# Side-chain swaps in a minibinder against a DUF1569 protein

Target, a DUF1569 domain-containing protein from Bacteroidota: METIFNDTDREELISRISLLNNQSQPQWGRMTAYQMLRHCVQWEEMALGKTQYKQTFIGRLFGKMALKDMLKDTPIKHNLPTVPAFKVSQEGDASAEKETLIARIQEHARLPEVDFVHPFFGHLNSQQGGIIAYKHADHHLKQFGI

Starting binder, 68 residues: SDAEEAARNARKVKNMLMVYMAKSRAGRLTGADPRSSIATARRLLSPDQAAEATEWIEDIENGEDMTI

Computed backbone of the complex, before any changes:
């Protein structure tokens, strides 16, 4: 299983993130490049403890089952909803936001023992957080063809 | 008890939503009243829970891909 804590896996994500610009287009869904990057930054800021959440009601119903699936070595399905906290409607500069995402990923890799609460999955230990951070970023990069 | 009833209602709502999602993915949302099952589910919830479930269902129907 790939993880943000593995140097090779993290460097591979960073090199792909570096390819994004304001002209990058999604292959599915409605996110702009900026919105996707900002969405990923919000994910990392949660993992770093910069924002804190409680598990939602829908998360209490489905989060444990979905977490088991997320930790399998299988792709994330397309067109899945997110929680309201991670929705991005703003516009912005993808070139600036990709640098923010890269910085957050590197900061996350330096803190390998931090637990946090995901609003859908619930409590994640650091190992689970690292695996899901990789899969989540990888999914959205594939959404943009990279 | 109130906790036991809440747990039963949560299970009913979970099952209704699972059936709804399976039919949606199969393209089998047919019939006069697929929203009747959702309206019934909402009746088992507090206002805040009902609002959350409604938004989640609408995101699925609209094909949102903002992945958790």
């Amino acid at each position: 299983m790939e993880t943000i804590f593995n140097d090779t896996d993290r460097e591979e994500l960073i090199s792909r993130i570096s390819l994004l610009n304001n002209q990058s287009q999604p292959q599915w869904g409605r996110m702009t490049a900026y919105q996707m990057l900002r969405h990923c930054v919000q994910w990392e800021e949660m993992a770093l403890g910069k924002t804190q959440y409680k598990q939602t009601f829908i998360g209490r119903l489905f989060g444990k089952m979905a977490l088991k699936d997320m930790l399998k070595d299988t792709p994330i399905k397309h067109n899945l909803p997110t929680v309201p906290a991670f929705k991005v409607s703003q516009e912005g500069d993808a070139s600036a936001e990709k640098e923010t995402l890269i910085a957050r990923i590197q900061e996350h890799a330096r803190l390998p023992e931090v637990d946090f609460v995901h609003p859908f999955f619930g409590h994640l230990n650091s190992q689970q957080g690292g695996i899901i951070a990789y899969k989540h970023a990888d999914h959205h990069l594939k959404q943009f063809g990279i | 008890s109130d906790a036991e009833e809440a747990a039963r209602n949560a299970r009913k709502v979970k099952n209704m939503l699972m059936v709804y999602m399976a039919k949606s993915r199969a393209g089998r949302l047919t019939g006069a009243d697929p929203r009747s099952s959702i309206a019934t589910a909402r009746r088992l919830l507090s206002p805040d829970q009902a609002a959350e479930a409604t938004e989640w269902i609408e995101d699925i129907e609209n094909g949102e891909d903002m992945t958790i």

The site has three parts. A hydrophobic patch formed by target Phe57, Ile58, Leu61 and Phe62 receives the binder's first and third helices. A stretch of the target running from Asn79 to Lys87 meets the third helix and the tail that follows it. The tail ends among the target's histidines and aromatic residues, including Trp43, His118, Phe120 and Phe121.

However plausible they look, the structures and binding effects described here are computed predictions, not measurements. Each mutant is made from and compared with the template, meaning the best design so far. All swaps are in the binder, and target residues are identified as such.

## 1. Glu64Trp and Met66Asn

This mutant pairs Glu64Trp with Met66Asn and underperforms the template in silico. In the tail, Glu64 forms a salt bridge with target Arg30, whereas tryptophan only grazes target Asn79 and Leu80. Asn66 still rests against target Met31 and Thr82, but loses the contact with target Lys87 and changes backbone hydrogen-bond partners. The missing charge pair is a plausible cost, though neither swap is tested alone.

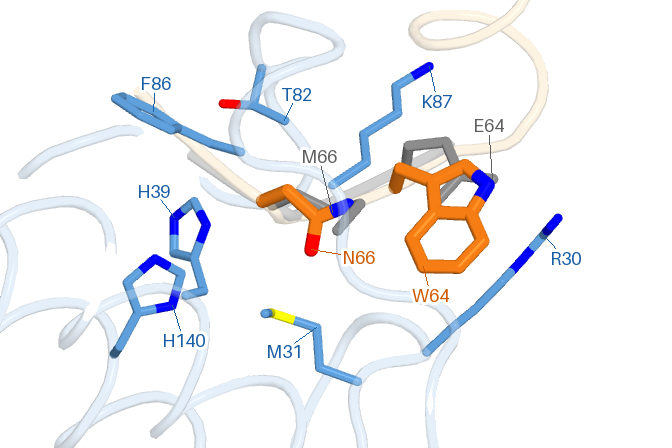
Met66Asn and Glu64Trp near target Arg30, Met31 and Thr82, with old side chains gray, new ones orange and target residues blue. Throughout, dashed lines are the polar contacts of just the one model drawn; the text follows the consensus of the predictions, so the two can differ.

## 2. Lys14Leu and Ile68Ser

With Lys14Leu and Ile68Ser, the design underperforms by a wide margin in silico. It has no reliably modelled pose, so only the old contacts offer clues. Lys14, in the first helix, lies across target Leu61 and Phe62 and donates a hydrogen bond to the former's backbone, which a leucine side chain cannot do. The terminal Ile68 nestles against target His118, Phe120 and Phe121, where serine would offer much less nonpolar surface.

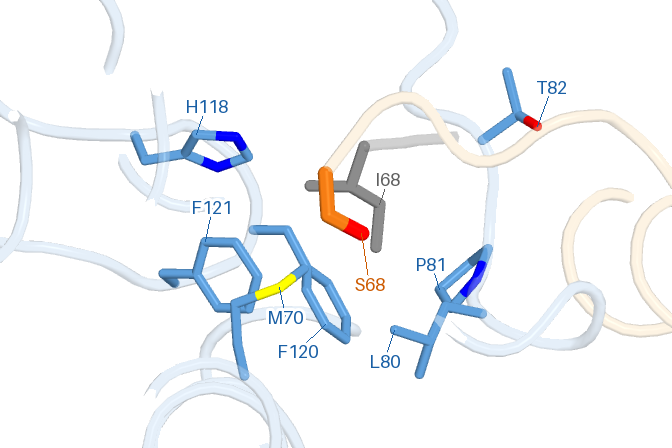
Ile68Ser beside target His118, Phe120 and Phe121.

## 3. Leu17Arg and Glu55His

Combining Leu17Arg and Glu55His gives a mutant that greatly underperforms in silico. Its placement on the target is uncertain. Leu17, in the first helix, normally touches target Phe62, and arginine would bring a charge to that hydrophobic patch. Glu55, in the third helix, leans on target Pro84 and pairs with target Lys87, a salt bridge that histidine cannot replace. Either change could be responsible.

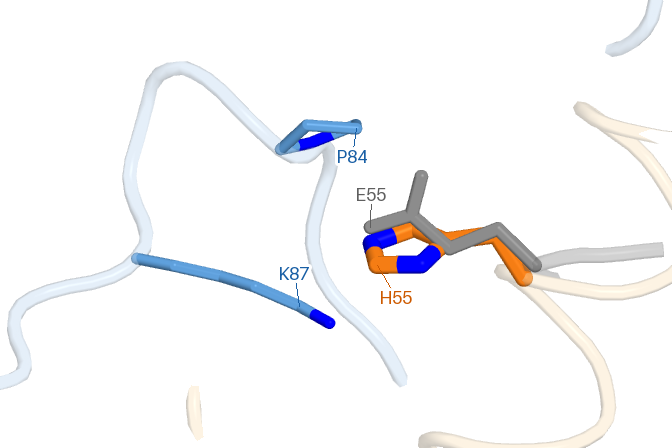
Glu55His with target Pro84 and Lys87.

## 4. Ala10Arg and Arg25Met

Two first-helix swaps, Ala10Arg and Arg25Met, together underperform the template in silico. Position 10 only brushes target Leu61, whether it holds alanine or arginine. Position 25 has no consistent target contact before or after. The contacts do not explain this result.

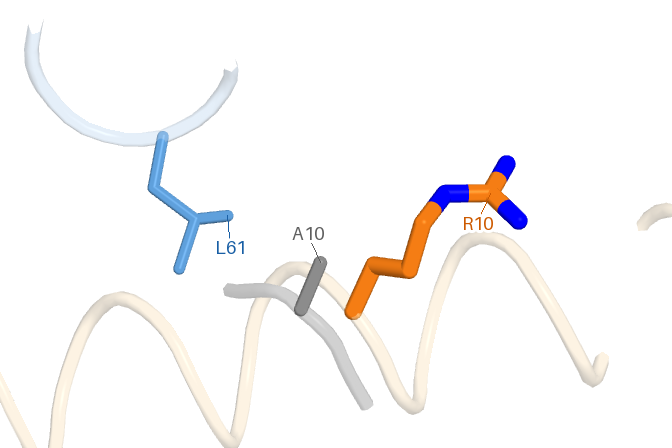
Ala10Arg next to target Leu61.

## 5. Leu45Phe and Glu64Ile

The mutant carrying Leu45Phe and Glu64Ile underperforms heavily in silico. Position 45, in the loop before the third helix, contacts target Phe57 with either side chain. Ile64 gives up the salt bridge to target Arg30 for glancing contact with target Asn79, Leu80 and Pro81. Elsewhere, Lys14 no longer rests on target Leu61, nor Glu55 on target Pro84. A hydrophobic residue at 64 seems a poor exchange for the charge pair, although Phe45 may share the blame.

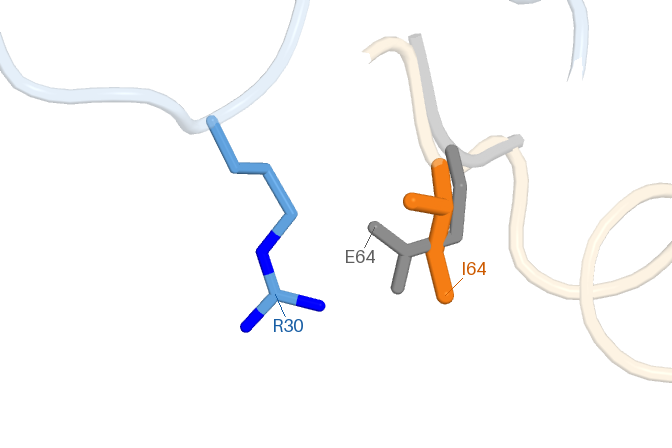
Glu64Ile and target Arg30.

## 6. Asp59Val and Glu64Trp

Asp59Val joins Glu64Trp, and in silico the pair underperforms the template severely. No dependable pose emerges. In the template, Asp59 of the third helix sits against target Pro81 and forms a salt bridge with target Lys87. The swaps therefore remove acidic partners of both target Lys87 and target Arg30, suggesting that charge complementarity helps position this side of the binder.

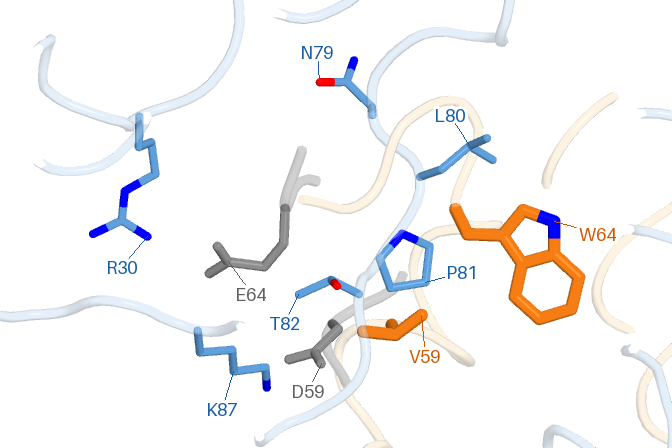
Glu64Trp and Asp59Val, with the mutant laid onto the earlier design's pose, near target Arg30, Pro81 and Lys87.

## 7. Ala41Thr and Met66Gln

With Ala41Thr and Met66Gln, the design outperforms the template in silico. Position 41, in the second helix, has no consistent target contact in either form. Gln66 keeps methionine's packing against target Met31, Thr82 and Lys87 and adds a hydrogen bond to the backbone of target Val88. Its own backbone now pairs with target Thr82 instead of target Leu80.

Other contacts shift too. Ala10 meets target Phe57, Glu64 meets target Pro81, Asp65 trades target Trp28 for target Gly29, and Thr67 leaves target Ile76. Glutamine has roughly methionine's reach with a polar tip, which may suit the backbone groups of this target loop, but its effect cannot be separated from that of Thr41. Both swaps enter the template.

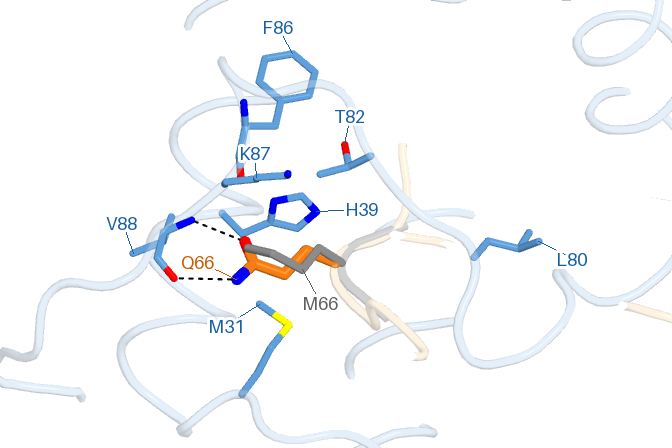
Met66Gln among target Met31, Thr82, Lys87 and Val88.

## 8. Gly63Lys and Ile68Val

Adding Gly63Lys and Ile68Val yields a mutant that underperforms the new template in silico. Position 63, early in the tail, exchanges a faint contact with target Asn79 for an equally faint one with target Arg30. Val68 retains the backbone hydrogen bonds to target Trp43 and His118 and still meets target Phe120 and Phe121. Trp56 shifts from target Phe120 to target Phe62, while Glu55 and Gln66 lose some packing. Losing glycine's flexibility or placing lysine near an arginine could be the cost.

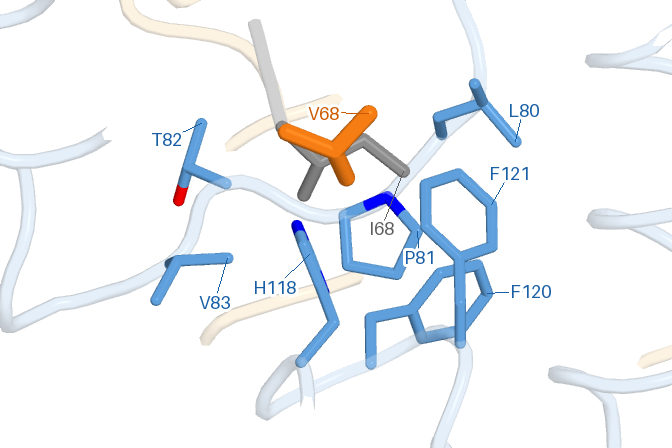
Ile68Val near target Leu80, Pro81, Phe120 and Phe121.

## 9. Asp48Glu and Ile68Val

Asp48Glu with Ile68Val roughly matches the template in silico. Neither acid at position 48, in the third helix, engages the target steadily. Val68 again keeps the terminal hydrogen bonds and aromatic contacts, here also touching target Leu80 and Val83. Glu52 loses its hydrogen bond to target Thr56, while Trp56 gains contact with target Phe62. Valine appears tolerable at the terminus, but neither swap is kept.

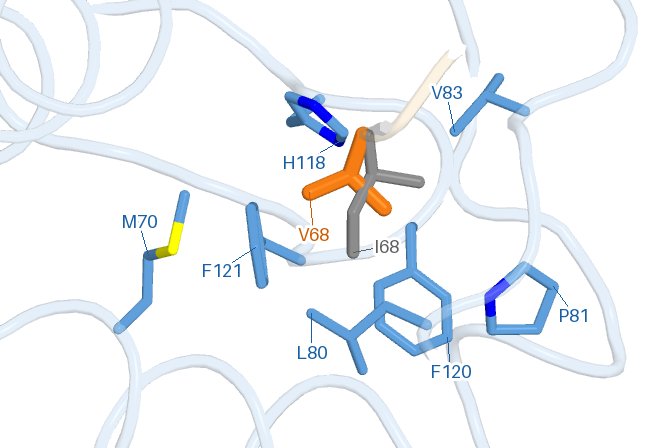
Ile68Val with target Leu80, Val83, Phe120 and Phe121.

## 10. Glu52Phe and Ile68Phe

In silico, the combination of Glu52Phe and Ile68Phe underperforms by a large margin. The binder cannot be placed with confidence. In the template, Glu52 of the third helix hydrogen-bonds to target Thr56 and to the backbone of target Phe57 and Ile58, at the start of a helix. A carboxylate suits the free amide groups at such a helix end, and phenylalanine cannot stand in for it. The larger ring at 68 may also contribute.

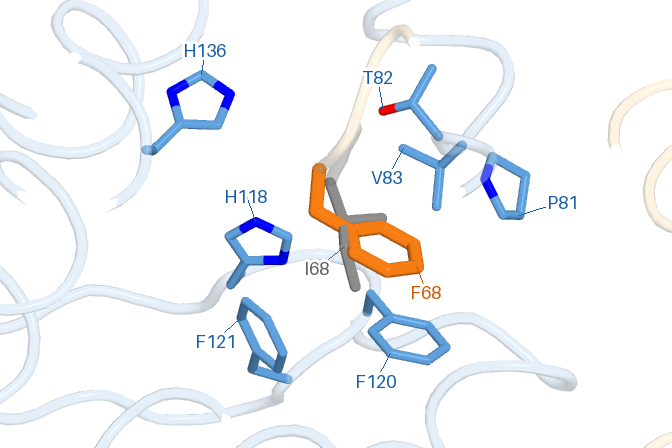
Ile68Phe beside target His118, Phe120, Phe121 and His136.

## 11. Lys14Asp and Trp56Val

This mutant carries Lys14Asp and Trp56Val and strongly underperforms in silico. Its binding pose is unresolved. Trp56, in the third helix, spans target Ile58, Pro81 and Phe120 in the template, linking all three parts of the site, and valine is probably too small to do so. Aspartate at 14 lacks both lysine's long nonpolar stem and its donor for the backbone of target Leu61.

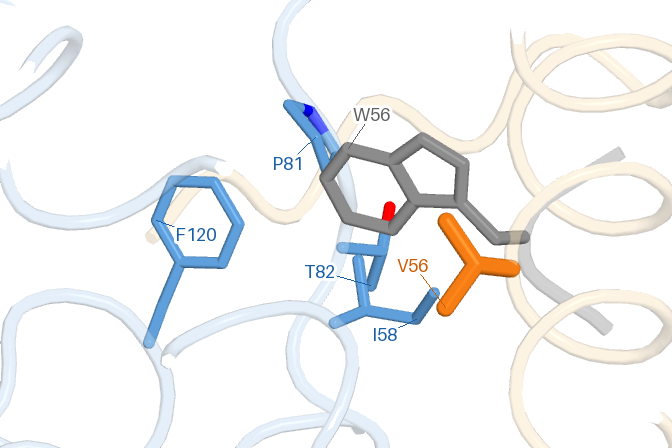
Trp56Val amid target Ile58, Pro81 and Phe120.

## 12. Asp59Glu and Ile60Val

Asp59Glu and Ile60Val, neighbours in the third helix, together underperform the template sharply in silico. Glu59 preserves the salt bridge to target Lys87 and the contact with target Pro81. Ile60 also rests on that proline, but the shorter valine hardly reaches it. Glu64 loses the proline as well, Gln66 leaves target Met31, and Trp56 moves from target Phe120 to target Phe62. Both swaps are conservative, so the size of the drop suggests that the fit around the proline depends on side-chain length.

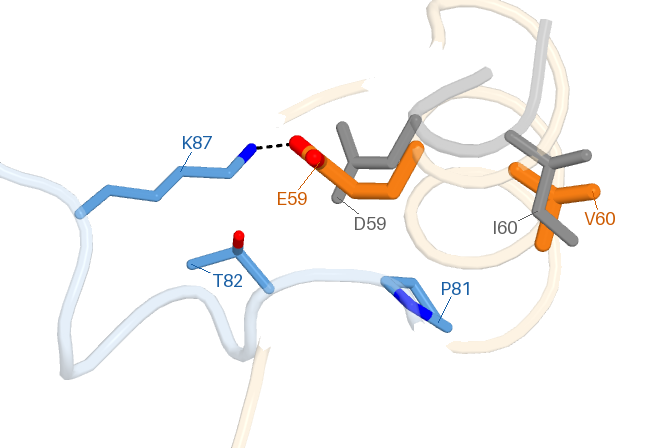
Asp59Glu and Ile60Val with target Pro81, Thr82 and Lys87.

## 13. Trp56Phe and Gln66Tyr

With Trp56Phe and Gln66Tyr, the design performs about on par with the template in silico. Phe56 holds on to target Ile58 and Pro81 but not target Phe120. Tyr66 lies against target Met31, Thr82 and Lys87 without glutamine's hydrogen bonds. Asp65 picks up hydrogen bonds to target Trp28 and His139 and drops one to the backbone of target Arg30. A smaller aromatic ring at 56 seems adequate in this combination. The template is unchanged.

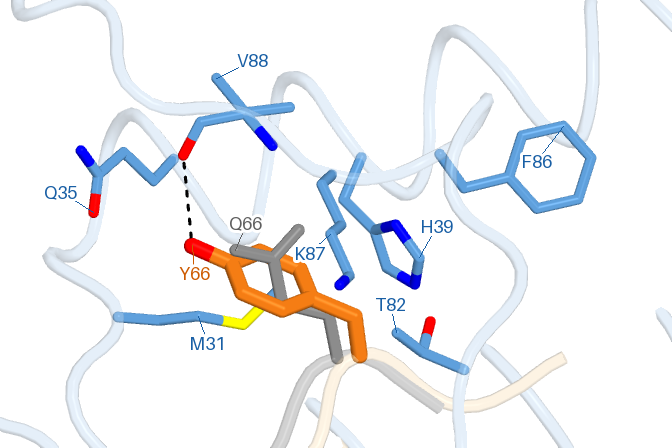
Gln66Tyr near target Met31, Thr82, Lys87 and Val88.

## 14. Met21Tyr and Ile68His

Met21Tyr plus Ile68His comes out about level in silico. In the first helix, Tyr21 keeps methionine's contact with target Phe62 and extends to target Met65 and Ala66. His68 preserves the terminal backbone hydrogen bonds and contact with target Phe120 and Phe121, though not with target Thr82. Arg25 gains a salt bridge to target Asp69, while Lys14 loses its hydrogen bond to target Leu61. Gains and losses may cancel, and neither swap is carried forward.

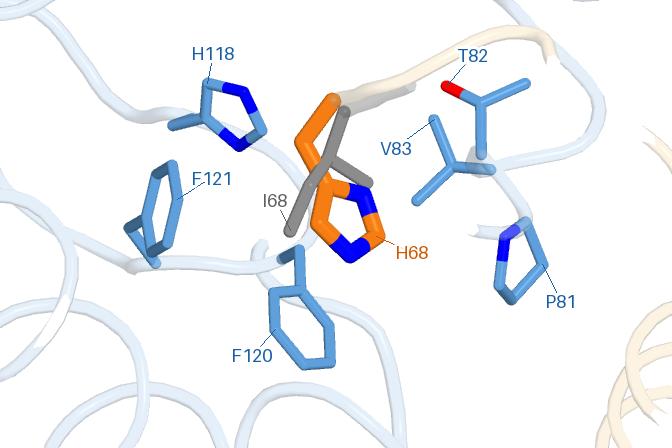
Ile68His next to target His118, Phe120 and Phe121.

## 15. Ala53Tyr and Glu55Ser

The third-helix swaps Ala53Tyr and Glu55Ser give a mutant that greatly underperforms in silico. Despite its bulk, Tyr53 only skims target Ile58, as alanine does. Ser55 replaces the salt bridge to target Lys87 with a hydrogen bond and no longer reaches target Pro84. Val13 gains contact with target Phe57 and Leu61, and the tail's packing shifts. The result fits a preference for glutamate at 55, though the tyrosine might also disturb the binder's own helix packing.

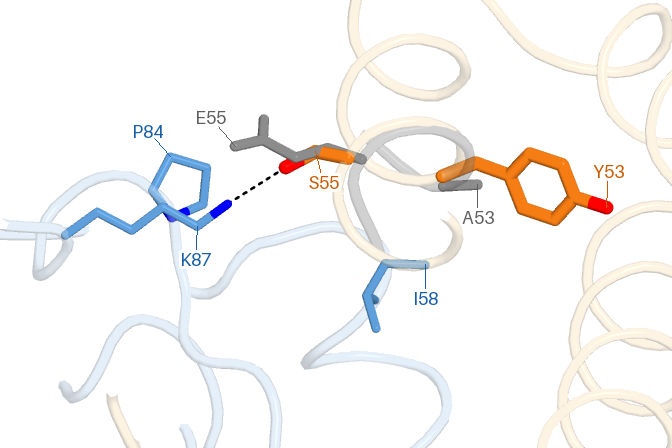
Glu55Ser and Ala53Tyr with target Ile58, Pro84 and Lys87.

## 16. Lys14Glu and Ile68Val

Pairing Lys14Glu with Ile68Val, this mutant underperforms by a wide margin in silico. Glu14 makes no lasting target contact, so lysine's hydrogen bond and its packing against target Leu61 and Phe62 disappear. Along the same helix, Ala10 loses target Phe57 and Met21 loses target Phe62. Val68 keeps the main terminal contacts. Since valine is tolerated in mutant 9, the charge reversal at 14 is the likelier cause.

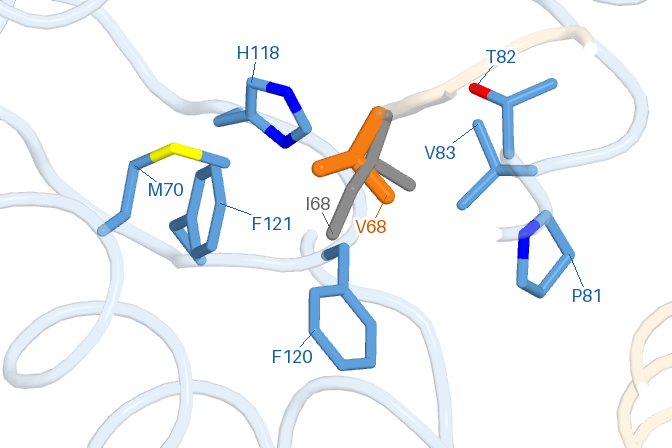
Ile68Val among target Thr82, His118, Phe120 and Phe121.

## 17. Pro34Lys and Ile68Val

The mutant carrying Pro34Lys and Ile68Val outperforms the template in silico. Val68 keeps isoleucine's backbone hydrogen bonds and its packing against target Thr82, Phe120 and Phe121, and also settles against target His118. Position 34, in the second helix, has no consistent target contact as either residue.

The contacts explain little here. Replacing proline may favor the binder's helix, and the other Val68 mutants show no gain, which points toward Lys34 or the combination without settling the matter. Both swaps join the template.

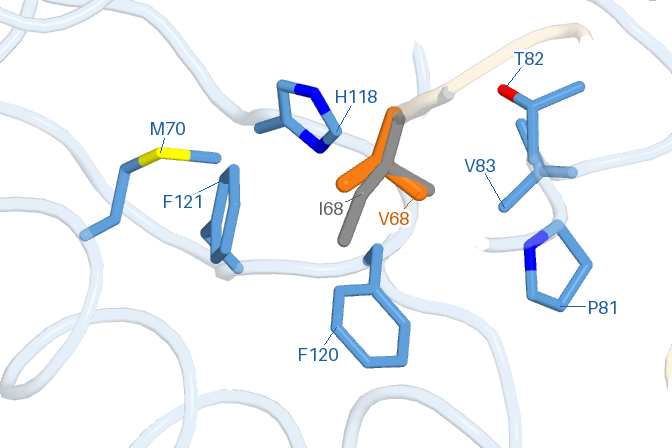
Ile68Val beside target Thr82, Val83, His118, Phe120 and Phe121.

## 18. Gln66Gly and Val68Leu

Gln66Gly and Val68Leu leave performance in silico about the same. Glycine gives up glutamine's side-chain contacts, but its backbone hydrogen-bonds to target His39, Thr82 and His140. Leu68 stays against target Phe120 and Phe121 and reaches target Leu80 and Val83, while its backbone exchanges target Trp43 and His118 for target Pro81. Thr67 also changes partners. The tail apparently has more than one workable arrangement. These swaps are not adopted.

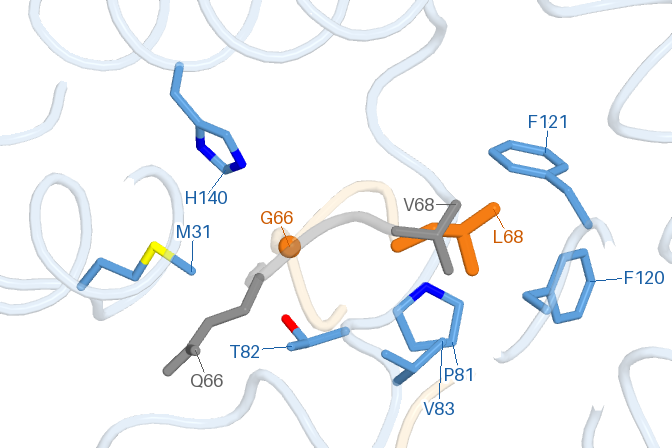
Val68Leu and Gln66Gly near target Pro81, Thr82, Phe120, Phe121 and His140.

## 19. Met21Phe and Glu55Leu

In silico, Met21Phe with Glu55Leu underperforms the template. Phe21 contacts target Asn79 in place of target Phe62. Leu55 cannot form the salt bridge to target Lys87 and only grazes target Pro84. Asp59 also slips off target Pro81, and the tail loses hydrogen bonds to target Leu80 and Thr82. The lost charge pair is a likely contributor, in line with the other swaps at 55, and the template stays as it is.

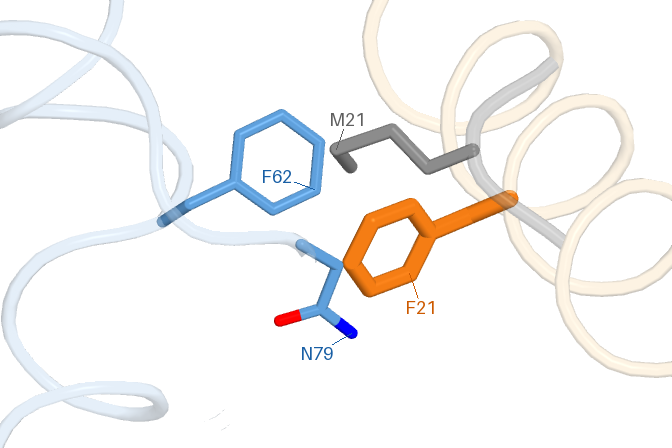
Met21Phe with target Phe62 and Asn79.

## The final design

The overall best is mutant 17, which carries Pro34Lys, Ala41Thr, Met66Gln and Ile68Val. It far outperforms the starting design in silico, and its interface is predicted with confidence.

Final binder: SDAEEAARNARKVKNMLMVYMAKSRAGRLTGADKRSSIATTRRLLSPDQAAEATEWIEDIENGEDQTV

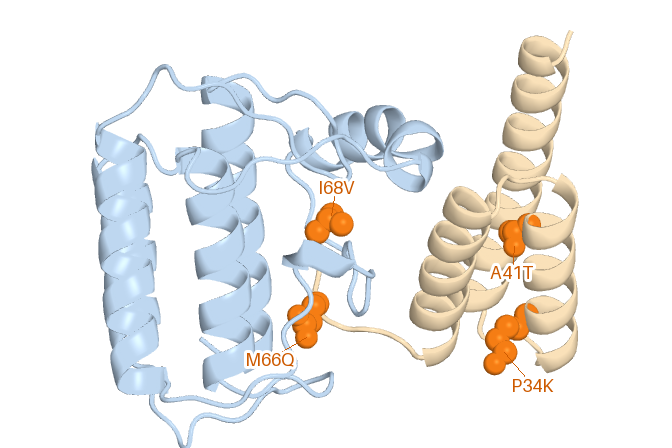
The whole final complex, with the target pale blue, the binder pale orange and the side chains that differ from the start as orange spheres.

## What this target wants from a binder

Because the swaps come in pairs, preferences at single positions are inferences. At the hydrophobic patch, the predictions favor keeping Lys14 across target Leu61 and Phe62, with uncharged neighbours such as Leu17, and Glu52 bonded to the start of the target helix. Position 56 appears to need an aromatic ring between target Ile58 and Pro81.

The predictions also favor acids facing the target's basic residues: Glu55 and Asp59 for target Lys87, and Glu64 for target Arg30. Ile60 supplies the reach to target Pro81.

The tail's end is more permissive. The best model has glutamine at 66, though tyrosine and glycine hold level in their combinations. At 68, valine, isoleucine, leucine and histidine can each meet target Phe120 and Phe121. Both improvements include a second-helix swap with no steady target contact, so positions outside the interface deserve attention too.

The changes to avoid, by these predictions, are removing the interface acids, replacing Lys14 with an acid or leucine, putting a charge at 17, shrinking 56 to valine, and altering the lengths of 59 and 60 together.